# Mutating a minibinder against a PadR family regulator

The target is a PadR family transcriptional regulator from the Terrabacteria group.

Target sequence: MSVEDWKSQIKRGTLDFCILLLIKQRSYYGYEIISKLEQYPIVAAKENTIYPLLRRLLKEEYISSSWQESTEGLPPRKYYTLTEKGNEYLNAMSLEWDNLLTAISEIKGELNNGYKYE

Starting binder: SIAREMIEILEPLLERPLKEYERALSKIRRGESTEEVEREAFLAITEWNRIYDPEKKYEAIEANQ

Predicted starting complex, target first:
Amino acid sequence: MSVEDWKSQIKRGTLDFCILLLIKQRSYYGYEIISKLEQYPIVAAKENTIYPLLRRLLKEEYISSSWQESTEGLPPRKYYTLTEKGNEYLNAMSLEWDNLLTAISEIKGELNNGYKYE
Amino acid sequence: SIAREMIEILEPLLERPLKEYERALSKIRRGESTEEVEREAFLAITEWNRIYDPEKKYEAIEANQ
Repeated sequence: MSVEDWKSQIKRGTLDFCILLLIKQRSYYGYEIISKLEQYPIVAAKENTIYPLLRRLLKEEYISSSWQESTEGLPPRKYYTLTEKGNEYLNAMSLEWDNLLTAISEIKGELNNGYKYE
Repeated sequence: SIAREMIEILEPLLERPLKEYERALSKIRRGESTEEVEREAFLAITEWNRIYDPEKKYEAIEANQ
């Protein structure tokens, strides 16, 4: 397994978490989510990947959607908003993510504290 | 202006994704939304925004500064 395969596994395991973190800050429409994630290569994803995730998050009722009327001749857009159920789920995910980062940081710190790699 | 020049150049490219989007929206507005119609709408507006999104231009400029 290559590092590129491992990076893909990280993306598959974290992409919905990233989407929920974005939507917690404010409502987003689909392209904004895609565009924002493209700034972070390890979680960058295209519309064919993002749409099924949004559909699943909607079905599970972690997010809801609403139509925004167009202004200035722009097309109307569907915005995604975090639900109360979604916020509770995100808080639980965030706690476990912090636990993971702490564990990894401690294991890495053992390397820096004079552990010899043979 | 630069924005006006871009719109005039891009308009032929924008026509098809906009037409596809409006067709899907028409079905949704009539209550004829299916999973395939919703998917078509999502992909069409995404293609349109990849060609032209004035909000993305301003967001990208601010993010880079």

None of these binders has been made or tested, so every structure and binding effect is a prediction.

## Round 1: Leu18Met

Predicted engagement of the target by the Leu18Met variant intensifies. In the binder's first helix, methionine packs against the target's loop residue Pro75, as leucine did. Binder Ile7 also reaches target Gly73, and binder Asp53 hydrogen-bonds to target Tyr31. The flexible side chain may let the binder settle better. This variant becomes the parent.

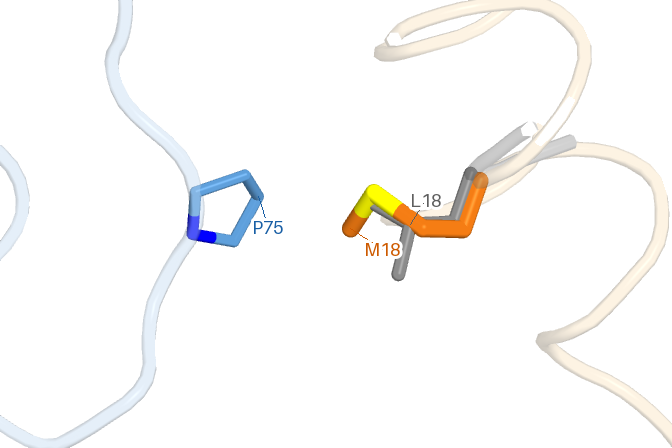
Leu18Met beside target Pro75, with the old side chain gray, the new one orange and target residues blue. The close-ups each come from a single predicted structure, whose polar contacts are dashed; the text goes by what most predictions agree on, which may be fewer bonds.

## Round 2: Thr46Lys/Pro54Leu

Thr46Lys/Pro54Leu gives much weaker computed binding. In the second helix, Lys46 adds a salt bridge to threonine's packing partner, target Glu47, but binder Arg50 loses its bridge to target Glu38. Leu54 gives up proline's contact with target Leu74. A long cation may disturb Arg50's pairing, though neither mutation is isolated.

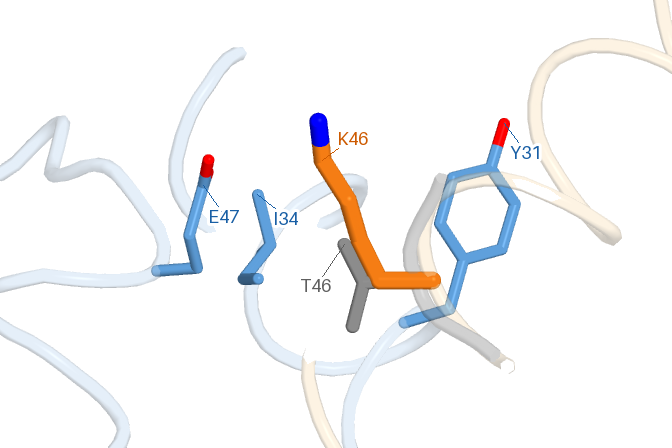
Thr46Lys with target Tyr31, Ile34 and Glu47.

## Round 3: Glu38Gln/Arg50Val

Under Glu38Gln/Arg50Val, predicted binding is far worse, and the model cannot place the binder reliably. In the parent's second helix, Glu38 pairs with target Lys78, while Arg50 lies against target Tyr31 and bridges target Glu38 and Glu47. Neutral replacements cannot form these salt bridges, a likely explanation.

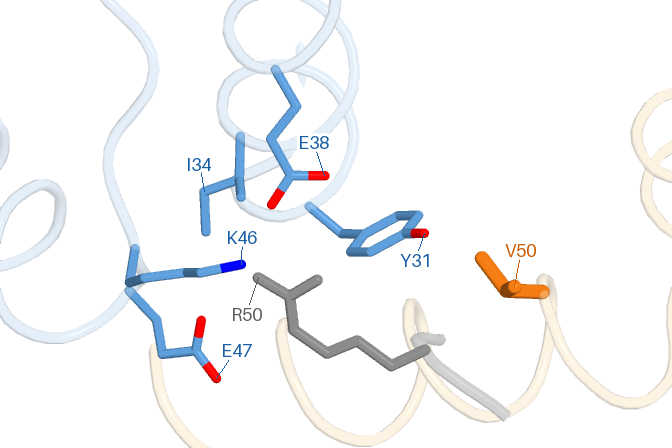
Arg50Val, overlaid on the parent's pose, near target Tyr31, Glu38 and Glu47.

## Round 4: Leu25Trp

With Leu25Trp present, the binder's hold is expected to loosen. The larger ring extends this first-helix position's reach from target Trp67 to Pro75 and Pro76. However, binder Tyr21 stops packing on Pro76 and binder Ile45 leaves Pro75, suggesting that tryptophan displaces its neighbors.

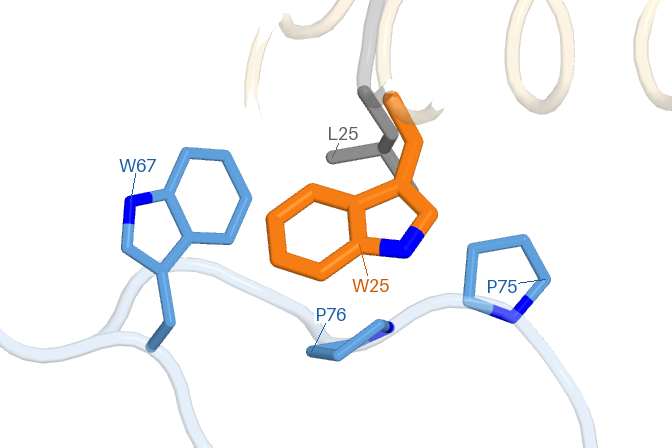
Leu25Trp against target Trp67, Pro75 and Pro76.

## Round 5: Leu25Ile/Ile45Val

If Leu25Ile/Ile45Val were made, binding would probably be severely compromised. Ile25 still meets target Trp67, but the shorter Val45 in the second helix only grazes Pro75, where isoleucine packed. Binder Arg39 also loses a hydrogen bond to target Asn48. Looser packing is plausible, though either mutation could be responsible.

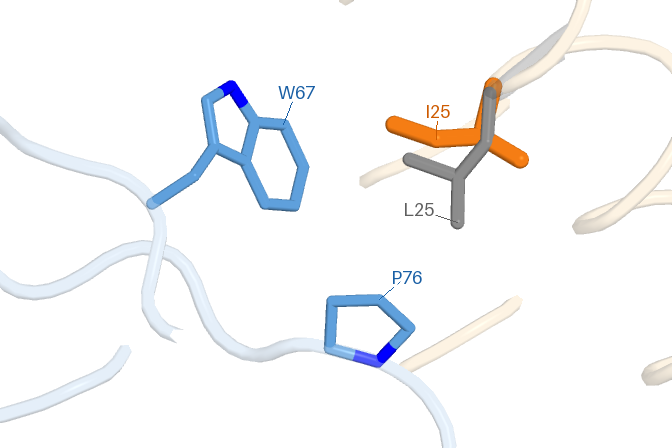
Leu25Ile beside target Trp67 and Pro76.

## Round 6: Glu35Arg/Glu38Ala

Should Glu35Arg/Glu38Ala be made, recognition is predicted to deteriorate sharply, with no dependable binding pose. The parent's second-helix Glu35 and Glu38 pair with target Arg55 and Lys78, respectively. Reversing one charge and removing the other probably leaves the binder mismatched to this basic patch.

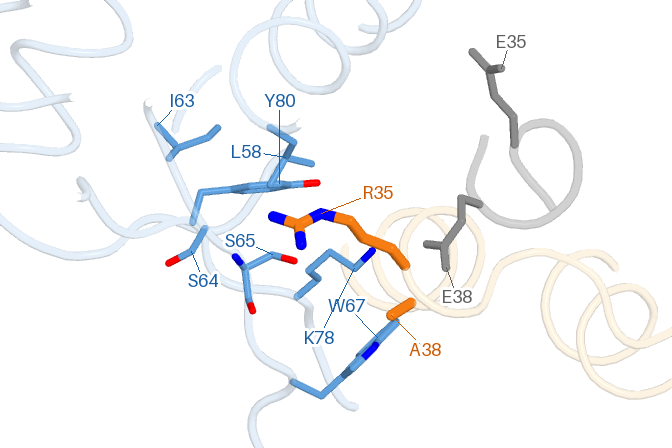
Glu35Arg/Glu38Ala, overlaid on the parent's pose, near target Leu58, Trp67, Lys78 and Tyr80.

## Round 7: Leu25Trp/Asn49Asp

Modelled engagement by the Leu25Trp/Asn49Asp variant strengthens. In the second helix, Asp49 keeps asparagine's packing on target Tyr31 and adds a salt bridge to Arg77. Trp25 spans target Trp67, Glu69 and Pro76, and binder Ile28, Ala41 and Ile45 also gather on Trp67.

Because Leu25Trp alone hurt this same parent, Asn49Asp makes the difference here, probably through its charge. Both mutations enter the new parent.

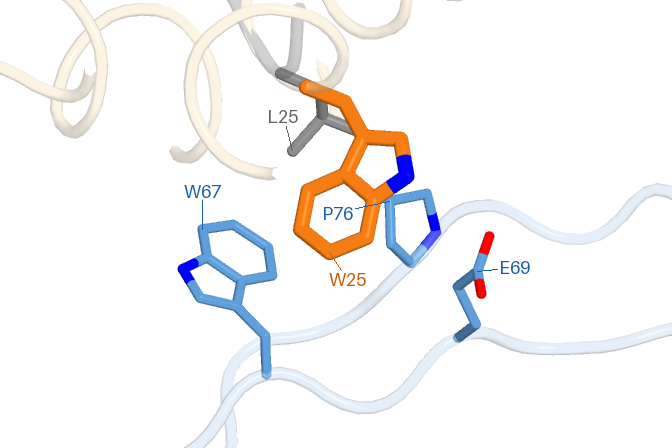
Leu25Trp with target Trp67, Glu69 and Pro76.

## Round 8: Glu59Asn

For Glu59Asn, the computed result is weaker binding. Neither residue at this second-helix position makes lasting contact with the target. Binder Ala41 and Ile45 leave target Trp67 while other contacts return, but nothing local explains the loss.

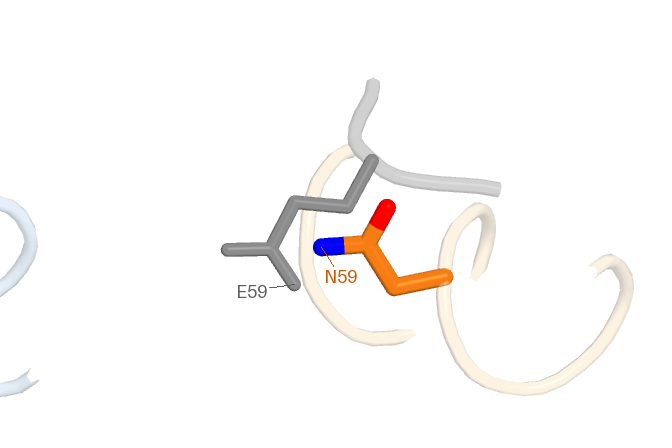
Glu59Asn, with the parent overlaid on the new pose and no target residue near enough to draw.

## Round 9: Glu38Asp

Under Glu38Asp, predicted binding is essentially unaffected. The shorter acid keeps the salt bridge to target Lys78, trading contacts with Trp67 for a hydrogen bond to Tyr51 and a bridge to Arg55. Charge appears to matter more than length here. The parent retains glutamate.

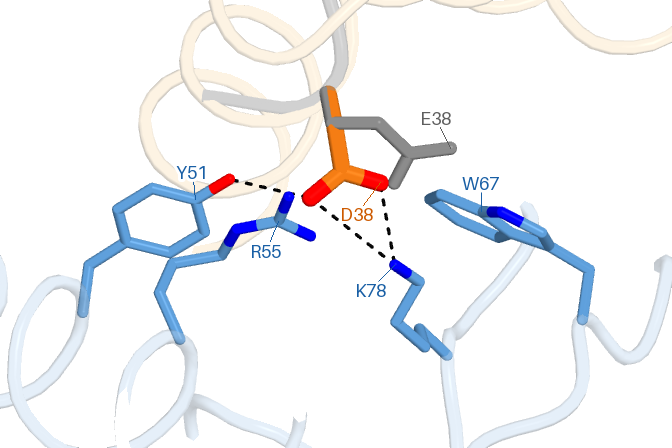
Glu38Asp among target Tyr51, Arg55, Trp67 and Lys78.

## Round 10: Ile7Gly/Arg29His

Provided Ile7Gly/Arg29His is present, the modelled hold loosens. Both first-helix positions lose their partners: Ile7 packed on target Gly73 and Leu74, and Arg29 formed a salt bridge with target Glu69. Glycine also tends to destabilize helices. Any of these effects could contribute.

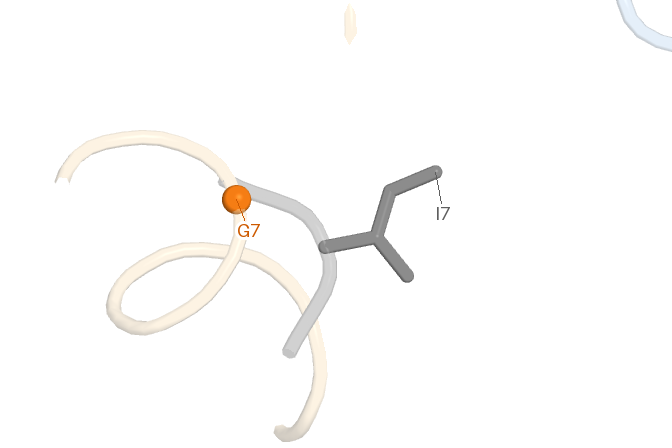
Ile7Gly, with the parent overlaid on the new pose and no target residue within drawing range.

## Round 11: Phe42Ser

If Phe42Ser were made, binding would likely be greatly impaired. Phenylalanine projects from the second helix into a pocket lined by target Gly30, Ile34, Glu47, Tyr51 and Leu54. Serine reaches only Tyr51, and binder Arg39 loses its grip on that tyrosine. A small polar side chain presumably leaves the pocket unfilled.

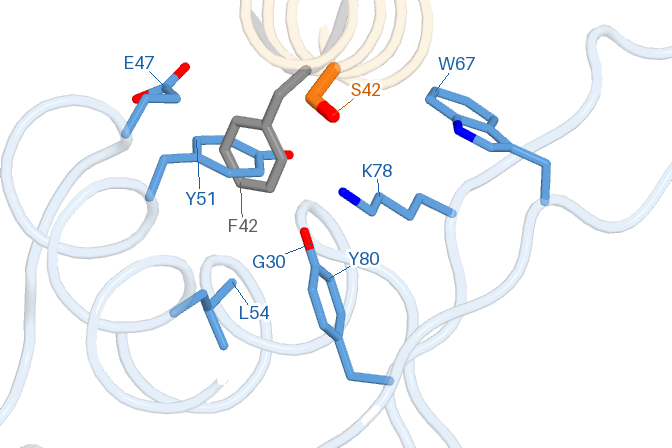
Phe42Ser amid target Gly30, Glu47, Tyr51, Leu54 and Tyr80.

## Round 12: Trp25Met

With Trp25Met, recognition is expected to decline. Methionine keeps target Trp67 but misses Glu69 and Pro76, and binder Ala41 and Ile45 withdraw from Trp67. In this Asp49 parent, the broad ring seems to support a packing cluster, although it was unhelpful alongside Asn49.

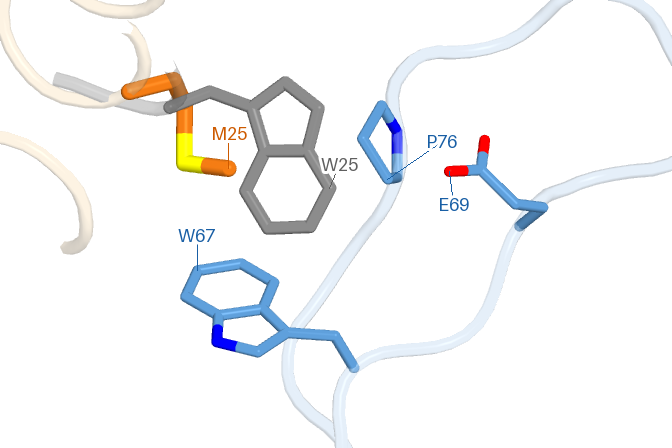
Trp25Met with target Trp67, Glu69 and Pro76.

## Round 13: Trp25Met/Phe42Leu

Predicted engagement by the Trp25Met/Phe42Leu variant wanes. Met25 again meets only target Trp67. Leu42 keeps target Tyr51 but leaves the rest of phenylalanine's pocket for Trp67 and Lys78. Since Trp25Met is already detrimental alone, leucine's share is uncertain.

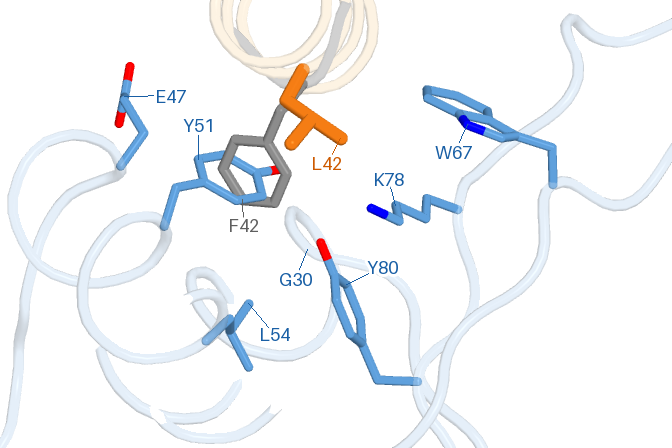
Phe42Leu near target Gly30, Tyr51, Leu54, Trp67 and Lys78.

## Round 14: Glu35Met

Computed binding weakens with Glu35Met. Glutamate formed a salt bridge with target Arg55, whereas the uncharged methionine merely brushes Arg55 and Tyr51. This single mutation suggests that the position benefits from an acid.

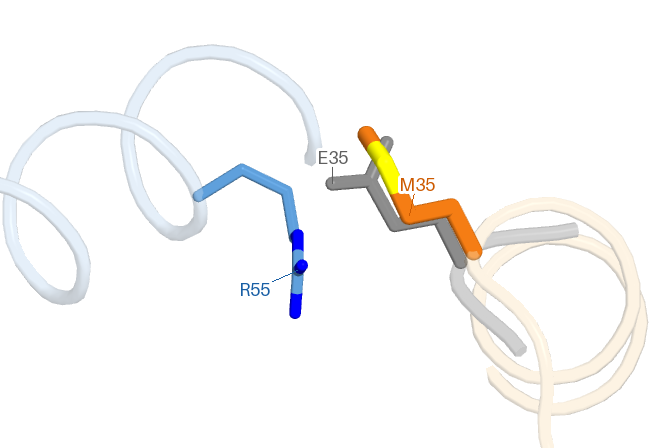
Glu35Met facing target Arg55.

## Round 15: Arg39Lys/Pro54Leu

Under Arg39Lys/Pro54Leu, predicted binding is better. In the second helix, Lys39 preserves arginine's packing and backbone hydrogen bond with target Tyr51. Leu54 loses proline's contact with target Tyr31, but binder Thr46 and Asp53 now pack on that ring. Binder Tyr21 regains a hydrogen bond to target Pro76's backbone, while some packing on Trp67 is lost.

Replacing proline may relax the helix, but Pro54Leu also appeared in round 2's much weaker variant, and neither mutation earns separate credit. Both carry forward.

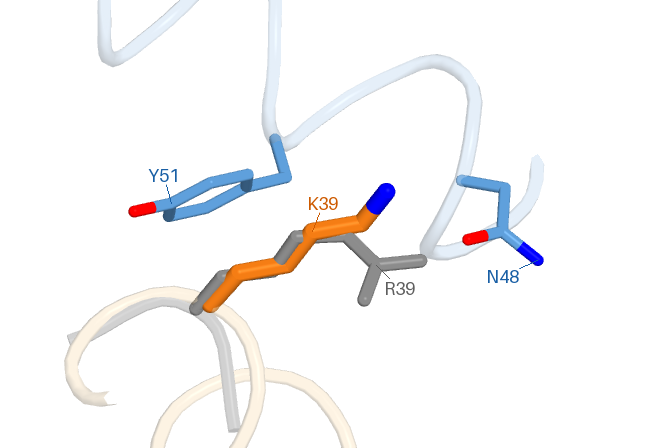
Arg39Lys beside target Asn48 and Tyr51.

## Round 16: Met18Leu/Phe42Met

Given Met18Leu/Phe42Met, the binder's hold is expected to loosen greatly. Leu18 still packs on target Pro75. Met42 keeps target Tyr51 but abandons Gly30, Glu47, Leu54 and Tyr80 for Trp67 and Lys78, and binder Lys39 loses Tyr51. The missing ring is a likely cause, though undoing round 1 may also cost something.

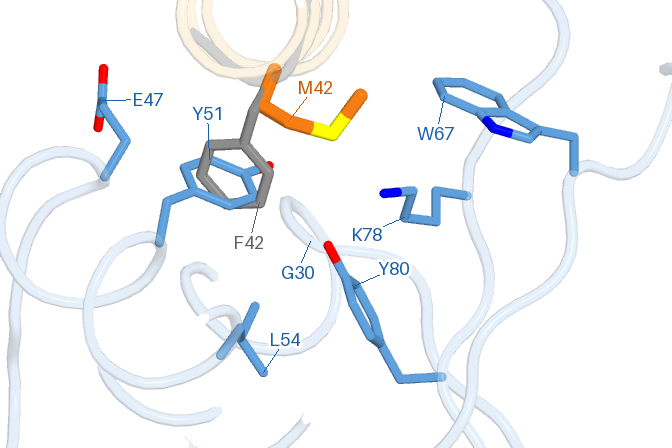
Phe42Met among target Gly30, Tyr51, Leu54, Trp67 and Tyr80.

## Round 17: Tyr21Asn/Thr46Ser

If Tyr21Asn/Thr46Ser were made, binding would probably suffer badly, and the variant's pose is uncertain. In the parent, first-helix Tyr21 packs on target Trp67, Pro75 and Pro76 and hydrogen-bonds to Pro76's backbone, while Thr46 rests on target Tyr31 and Glu47. Both replacements remove packing surface, and their effects cannot be separated.

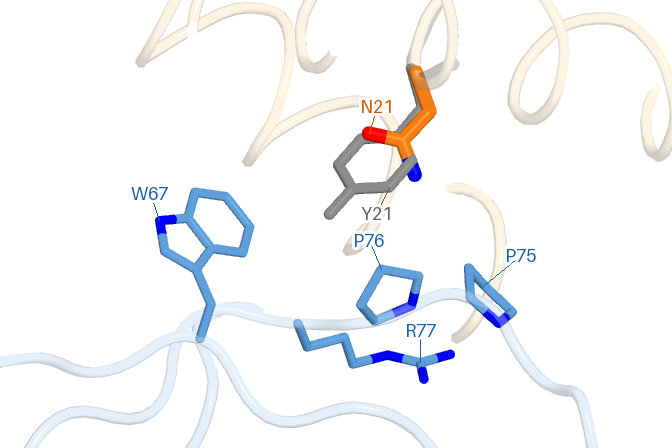
Tyr21Asn, overlaid on the parent's pose, near target Trp67, Pro75, Pro76 and Arg77.

## The resulting design

The best design is the round 15 parent, carrying Leu18Met/Leu25Trp/Arg39Lys/Asn49Asp/Pro54Leu. It is predicted to bind far better than the start, with a confidently modelled interface.

Its sequence: SIAREMIEILEPLLERPMKEYERAWSKIRRGESTEEVEKEAFLAITEWDRIYDLEKKYEAIEANQ

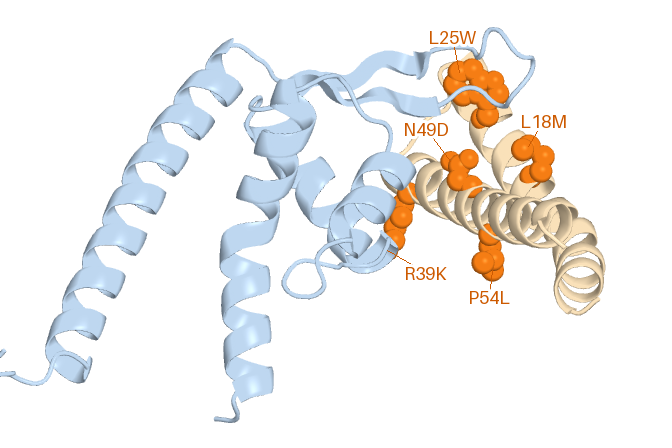
The whole final complex, target pale blue and binder pale orange, with mutated side chains as orange spheres.

## What this target wants

The predictions favor phenylalanine at binder position 42, filling the pocket around target Tyr51 and Leu54. They also favor broad packing on target Trp67, Pro75 and Pro76, supplied by binder Met18, Tyr21, Trp25 and Ile45, with tryptophan's benefit seen only alongside Asp49.

Around this core, the models prefer matched charges: acids at binder positions 35, 38 and 49 facing target Arg55, Lys78 and Arg77, and arginine at 50 facing target Glu38 and Glu47. Position 38 accepts either acid, and lysine or arginine at 39 can lie against target Tyr51.

The predictions argue against losing the ring at 42 or the charge at 35. Less directly, since the evidence comes from paired mutations, they discourage neutralizing 38 or 50, shrinking 21 or 45, and replacing Thr46.